# Reading a nanobody interface, one substitution at a time

The starting design is a nanobody (VHH) set against the strands and loops of a cupin type-2 domain-containing protein from Flavihumibacter. All structures and binding outcomes here come from computation, and none has been measured.

Target: MLHLNDIPAKEFLPGLFGKMLHGESSTLGVWEIRKGAVIPEHSHVNEQITYITEGELQMTIGGKTTVFGPGNVQVIPPNVPHSGLALTDCRVIDSWTPVREAYR

Starting design: QVQLVETGGGLVQAGGSLRLSCAASGNILNIAYSGWFRQAPGKQRELVAAIISRDRLYYADSVKGRFTISRDNTKGSVYLQMNSLKPEDTAVYYCAAVERGDDFDFAFYWGRGTQVTVSS

Structure prediction before any mutation:
Amino acid sequence: MLHLNDIPAKEFLPGLFGKMLHGESSTLGVWEIRKGAVIPEHSHVNEQITYITEGELQMTIGGKTTVFGPGNVQVIPPNVPHSGLALTDCRVIDSWTPVREAYR
Amino acid sequence: QVQLVETGGGLVQAGGSLRLSCAASGNILNIAYSGWFRQAPGKQRELVAAIISRDRLYYADSVKGRFTISRDNTKGSVYLQMNSLKPEDTAVYYCAAVERGDDFDFAFYWGRGTQVTVSS
């Protein structure tokens, strides 16, 4: 059993701090995102499920822009382009299937 | 090896202006993001302004209407014009750039920072 406090955070992009837990088939990411941080548009073969627990995160998914607040959840299908802009400080939980190798 | 170098910081009276410049010492290909951050003593680093794409700029609420970010693609330099400066703008200002690699590889670079001090 692991506690998040025992997992070191890494700055993956300016203002984007993540803790990654890799299983055999999936990755769980716990993000702390500083207000104004940008997640540039990208895509990946992994199906992603995004869960916003705190703050407001503006996301563009497949060309559609929506603001996600606490409690909002979204499936991002494989290979769908997406980007983000933190309108406040945010806490976000992402899952990827298969394992997000780029974050190892 | 890429290095970002900030210039243009210094001491200025409230109401004054400064222009920060950020230059890269190497080649940064395929820029996904250029931005300016600042960190005041005892505070977390915060985003001030960014060029997110050719058509999209971001400004923190505290600087809207006073600061302007721009880029000279010929020189590869990024600028922050800071007008109507206030004491609360006092901070170390850092340039940042994000390079898009293959697939999901982003590389990002920080400058060493330049001090901006606004006296009352």
């Amino acid at each position: 059993m692991l506690h998040l406090n025992d997992i070191p955070a890494k700055e993956f992009l300016p203002g984007l701090f993540g803790k990654m837990l890799h299983g055999e088939s999936s990755t769980l990411g716990v993000w702390e995102i500083r207000k104004g941080a940008v997640i540039p548009e990208h895509s990946h073969v992994n199906e992603q499920i995004t869960y916003i627990t705190e703050g407001e995160l503006q996301m563009t998914i497949g060309g559609k822009t929506t603001v996600f607040g606490p409690g909002n959840v979204q499936v991002i299908p494989p290979n769908v382009p997406h980007s983000g802009l933190a309108l406040t400080d945010c806490r976000v939980i992402d899952s990827w299937t298969p394992v997000r190798e780029a974050y190892r | 090896q890429v290095q970002l170098v900030e210039t243009g910081g210094g001491l200025v009276q409230a109401g004054g202006s400064l222009r920060l410049s950020c230059a890269a010492s190497g080649n940064i290909l395929n820029i996904a993001y250029s931005g300016w951050f600042r960190q005041a003593p005892g505070k977390q680093r915060e985003l001030v302004a960014a060029i997110i794409s050719r058509d999209r700029l971001y400004y923190a609420d505290s600087v809207k209407g006073r600061f302007t970010i721009s880029r000279d693609n010929t020189k590869g330099s990024v600028y922050l014009q800071m007008n109507s400066l206030k004491p609360e703008d006092t901070a170390v200002y850092y340039c940042a750039a994000v390079e898009r690699g293959d697939d999901f590889d982003f590389a990002f670079y920080w400058g060493r920072g330049t001090q901006v001090t606004v006296s009352s």

Numbering runs sequentially along each chain rather than following an antibody scheme.

The binder's third complementarity-determining loop, CDR3, supplies much of the interface. Its Val98, Phe106 and Phe108 gather around target Leu13, while its Arg100 hydrogen-bonds to the backbone of target Glu41. Framework residues Phe37 and Trp110 meet target Pro14, and CDR1 and CDR2 cover target Gly36, Val38, Pro40 and Leu85. Each variant is made from, and compared with, the incumbent: the best design so far.

## F104W

Binder Phe104, in CDR3, rests against target Ser43 and His44. With tryptophan there, computed binding is essentially unchanged, and the incumbent stays. The larger ring meets target Glu41 and His42 instead, apparently an even trade.

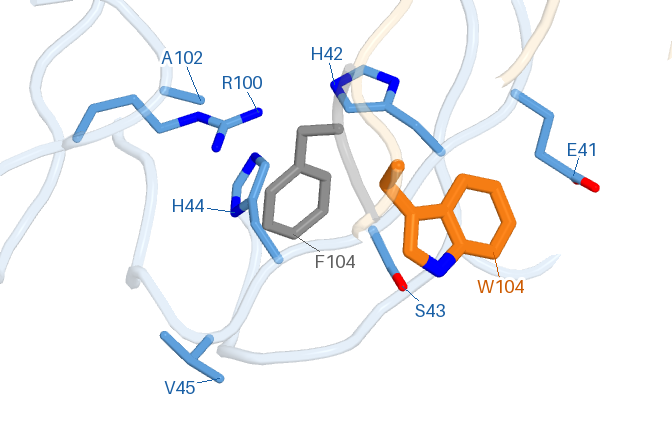
F104W near target Glu41, His42, Ser43 and His44, with the old side chain gray, the new one orange and target residues blue. Throughout, dashed lines are the polar contacts of just the one model drawn; some don't hold up in repeat predictions, and the text doesn't count them.

## D103G

Binder Asp103, also in CDR3, has no lasting contact with the target. Glycine comes out about level in the prediction and is not kept. It finds no partner either, suggesting that this side chain contributes little here.

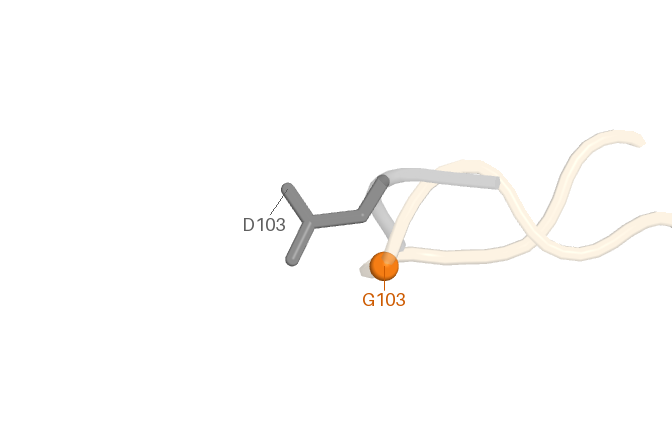
D103G, with no target residue close enough to draw.

## F108Y

In CDR3, Phe108 lies along target Glu11, Phe12, Leu13 and Pro14. Tyrosine is predicted to diminish binding, so phenylalanine remains. Burying the added hydroxyl may be costly, but the variant has no reliable modelled placement to support that explanation.

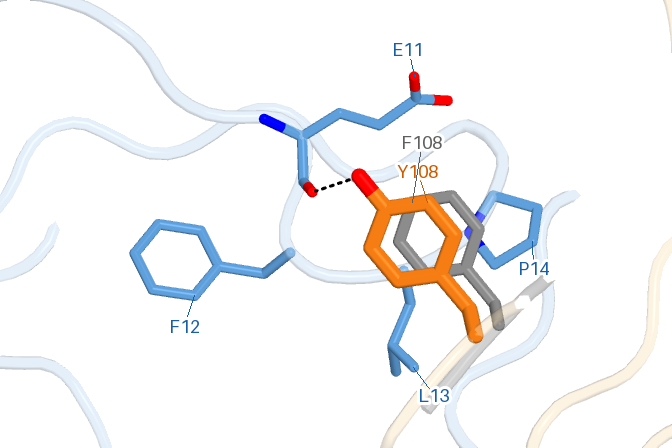
F108Y beside target Glu11 through Pro14.

## F108L

Leucine replaces the same binder ring along target Glu11 through Pro14. Computed binding holds steady, and the incumbent is retained. Leucine loses target Phe12 but keeps the other contacts, so a nonpolar side chain seems sufficient without an aromatic ring.

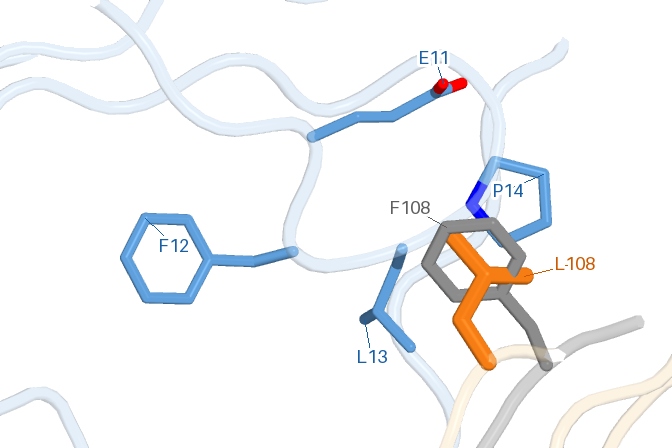
F108L beside target Glu11 through Pro14.

## F104G

This substitution removes the binder's Phe104 ring from target Ser43 and His44. The modelled interface improves, and the variant becomes the incumbent. The Gly104 backbone now hydrogen-bonds to target Arg100. Glycine is small and tolerates unusual backbone angles, which probably lets the loop approach this partner.

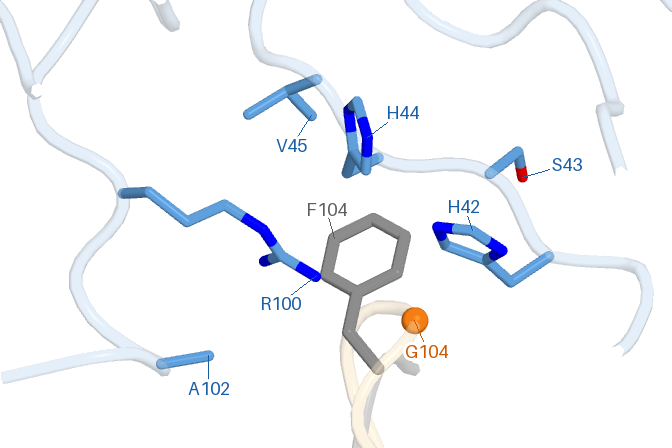
F104G near target Ser43, His44 and Arg100.

## Y58L

In the incumbent, CDR2 residue Tyr58 touches target Gly36. Leucine comes out ahead in the prediction and is carried forward with F104G. It settles against target Leu85, plausibly a better hydrophobic partner than glycine, which offers only backbone.

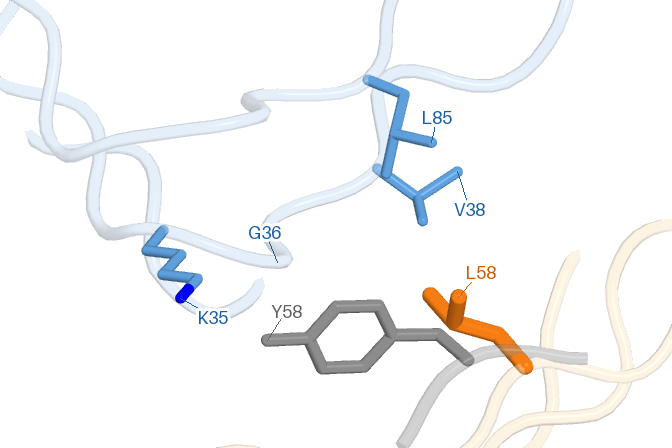
Y58L near target Gly36, Val38 and Leu85.

## F106S

Binder Phe106 reaches from CDR3 across target Leu13, Pro40 and His42. With serine, computed binding goes down sharply, and the incumbent stands. Serine only grazes target Leu13 and Pro40, and binder Arg100 and Gly104 lose their hydrogen bonds. Gains elsewhere, including a salt bridge from binder Asp103 to target Arg100, apparently cannot replace the ring's broad packing.

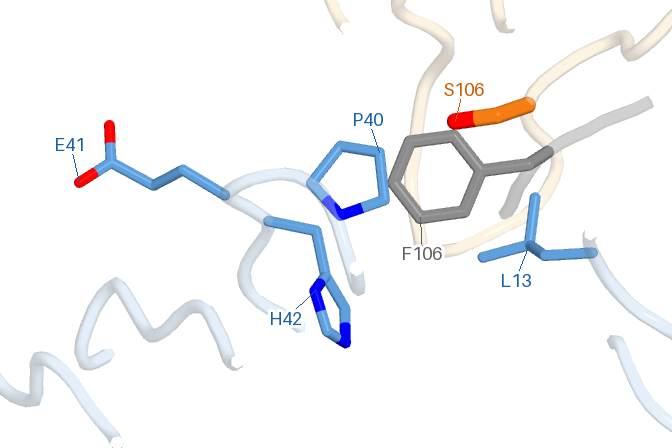
F106S among target Leu13, Pro40 and His42.

## G104I

Isoleucine replaces binder Gly104, whose backbone bonds to target Arg100. The modelled interface deteriorates, so glycine stays. Isoleucine merely brushes target Ser43, His44, Arg100 and Ala102. Binder Asp103 also loses its backbone bond to target Arg100, and binder Asp105 leaves target Ala102. The branched side chain likely disturbs this whole stretch of loop.

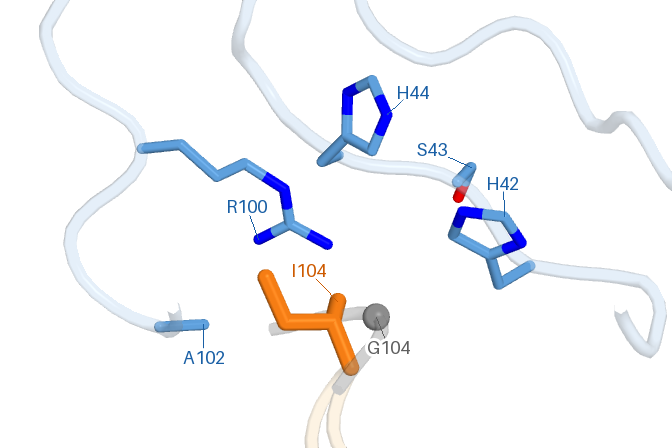
G104I near target Ser43, His44, Arg100 and Ala102.

## V98S

Val98, in CDR3, sits against target Leu13 and Pro14. Serine is predicted to diminish binding greatly and is discarded. It retains only a faint contact with target Leu13. A small polar group is probably a poor cover for this nonpolar patch.

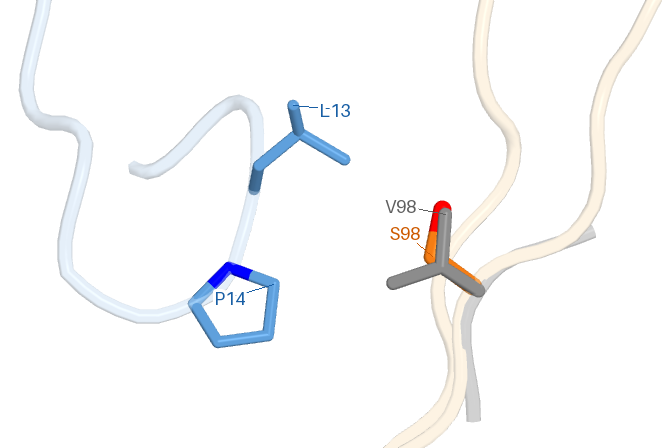
V98S beside target Leu13 and Pro14.

## V98T

Threonine swaps a methyl for a hydroxyl where binder Val98 meets target Leu13 and Pro14. The variant comes out behind in the prediction, and valine stays. Threonine holds target Leu13 but loses Pro14. Its smaller penalty than serine's suggests that both branched shape and nonpolar character matter.

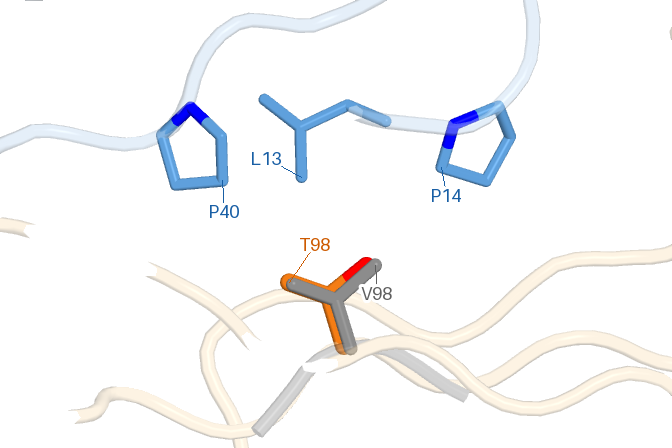
V98T near target Leu13, Pro14 and Pro40.

## Y33W

CDR1 residue Tyr33 leans on target Val38. Computed binding goes down with tryptophan, leaving the incumbent in place. The new ring keeps target Val38 and adds Pro14, so the contacts do not explain the loss.

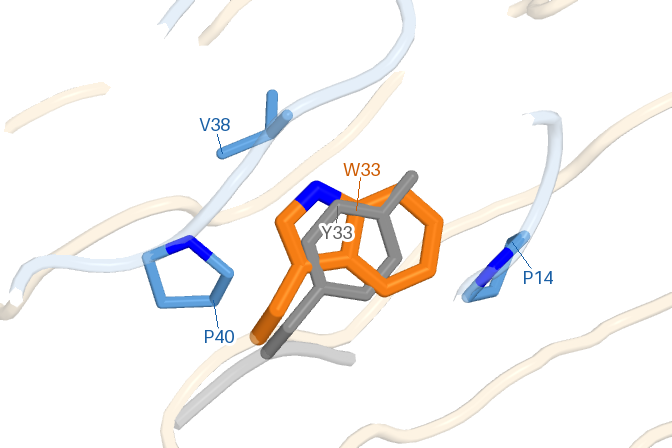
Y33W near target Pro14, Val38 and Pro40.

## G104Y

Tyrosine puts a ring back at binder position 104, where the glycine backbone bonds to target Arg100. The modelled interface deteriorates severely, and the substitution is dropped. Tyrosine touches target Ser43, but binder residues 103 to 105 lose their hold on target Arg100 and Ala102. As with isoleucine, bulk seems to obstruct the loop's approach.

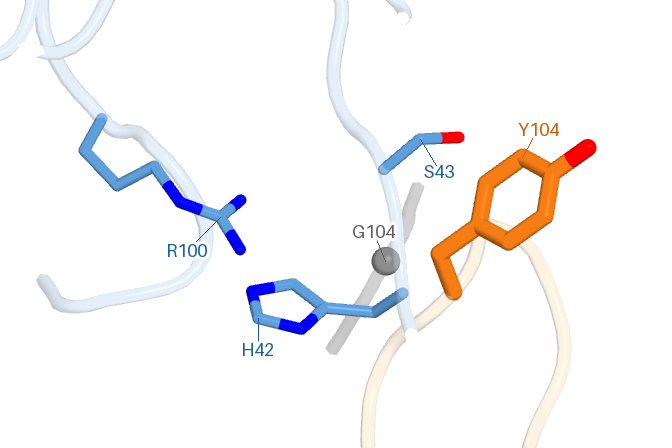
G104Y near target His42, Ser43 and Arg100.

## A32E

Ala32, in CDR1, contacts target Pro40. Glutamate is predicted to diminish binding, so alanine is retained. The proline contact survives, but binder Asp103 and Gly104 lose their backbone bonds to target Arg100. Fitting a longer, charged side chain against a nonpolar ring may shift the binder.

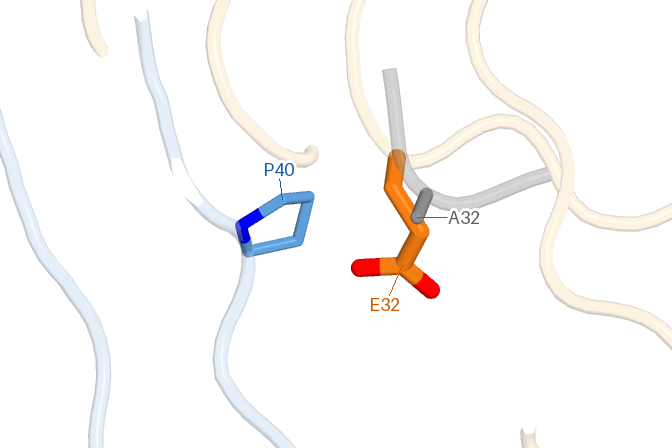
A32E beside target Pro40.

## F108D

Aspartate replaces binder Phe108 along target Glu11 through Pro14. Computed binding goes down, and the incumbent holds. Aspartate only skims target Pro14, probably being too short and polar for this surface. New salt bridges, from binder Arg45 to target Glu11 and binder Asp61 to target Lys35, do not make up the difference.

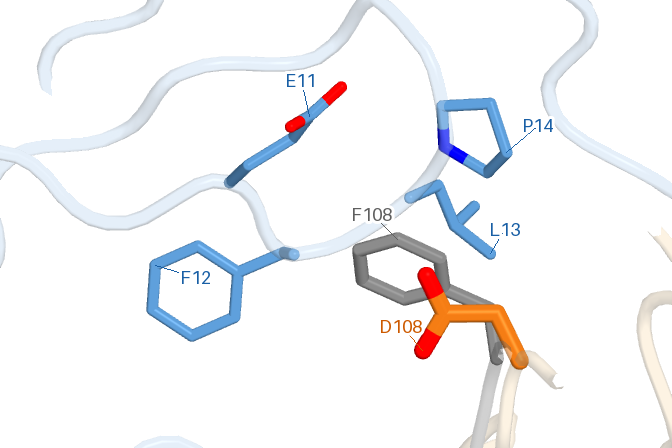
F108D beside target Glu11 through Pro14.

## A96H

At the base of CDR3, Ala96 scarcely reaches target Pro14. Histidine comes out far behind in the prediction and is rejected. It makes fuller contact with that proline, so contacts alone do not account for the result. The larger, polar ring may crowd its neighbours.

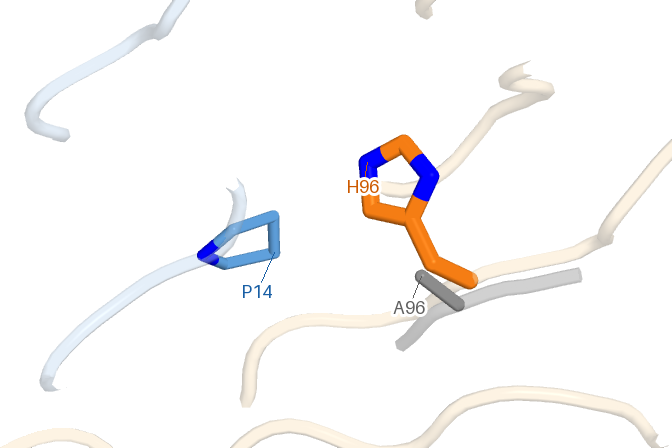
A96H beside target Pro14.

## F106V

Valine takes the place of binder Phe106 across target Leu13, Pro40 and His42. Computed binding goes down steeply, so phenylalanine stays. Valine keeps target Leu13 and His42 but misses Pro40. The loop forms other contacts, while binder Asp103 and Gly104 lose their backbone bonds to target Arg100. Taken with serine, this suggests that the position needs reach as well as hydrophobicity.

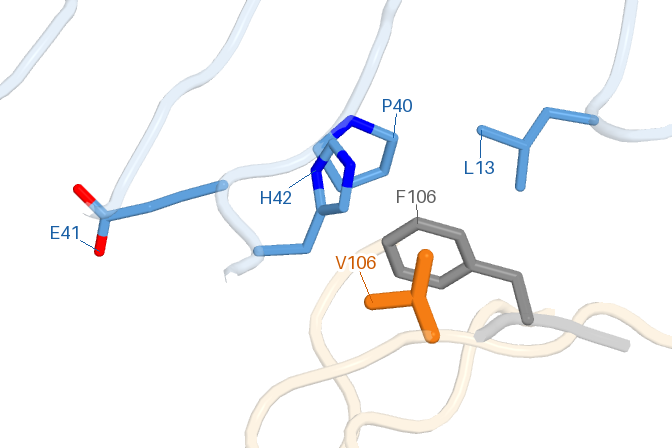
F106V among target Leu13, Pro40 and His42.

## F108L alongside F104G and Y58L

Leucine again replaces binder Phe108 along target Glu11 through Pro14, now with F104G and Y58L present. It is predicted to boost binding, and this variant becomes the incumbent. Leucine keeps all of the ring's partners, including target Phe12. Binder Tyr33 gains target Pro14 and binder Arg45 forms a salt bridge with target Glu11, while framework contacts with target Arg34 and Gly36 disappear.

The smaller side chain may let the nanobody settle differently. Because F108L is neutral in the starting design, its benefit seems to depend on the earlier substitutions, though no variant shows which.

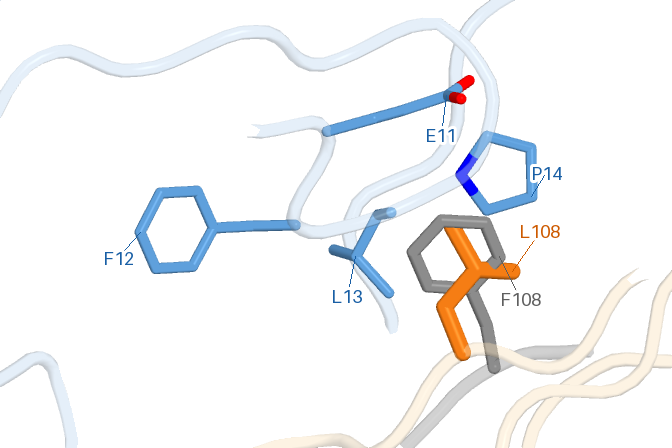
F108L next to target Glu11, Phe12, Leu13 and Pro14.

## Y58L, F104G and F108L together

The best design overall carries these three substitutions. It comes out far ahead of the start in the prediction, with a confidently modelled interface.

Final design: QVQLVETGGGLVQAGGSLRLSCAASGNILNIAYSGWFRQAPGKQRELVAAIISRDRLLYADSVKGRFTISRDNTKGSVYLQMNSLKPEDTAVYYCAAVERGDDGDFALYWGRGTQVTVSS

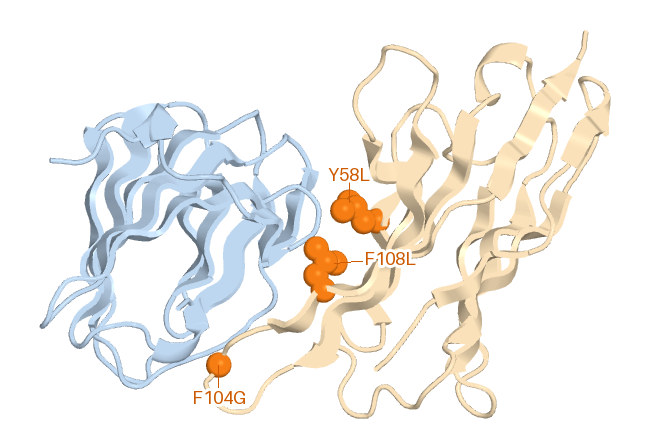
The final complex, with the target pale blue, the binder pale orange and the side chains changed by Y58L, F104G and F108L as orange spheres.

## What this target wants from a binder

The predictions favor well-fitted nonpolar cover over target Leu13, Pro14 and Pro40. On the binder, that means a large ring at Phe106, a branched hydrophobe at Val98 and leucine at 108, with Phe37 and Trp110 alongside. Leucine is also favored at binder position 58, although its contact with target Leu85 does not persist in the final model.

Around this core, they favor glycine at binder position 104, which appears to let the CDR3 backbone bond to target Arg100. Binder Arg100 and Arg45 add polar links to target Glu41 and Glu11, respectively.

The predictions disfavor polar groups at binder positions 98 and 108, smaller side chains at 106, bulk at 104, and glutamate at 32, tryptophan at 33 or histidine at 96. Preserving the core's packing fares better in the models than trading it for salt bridges elsewhere.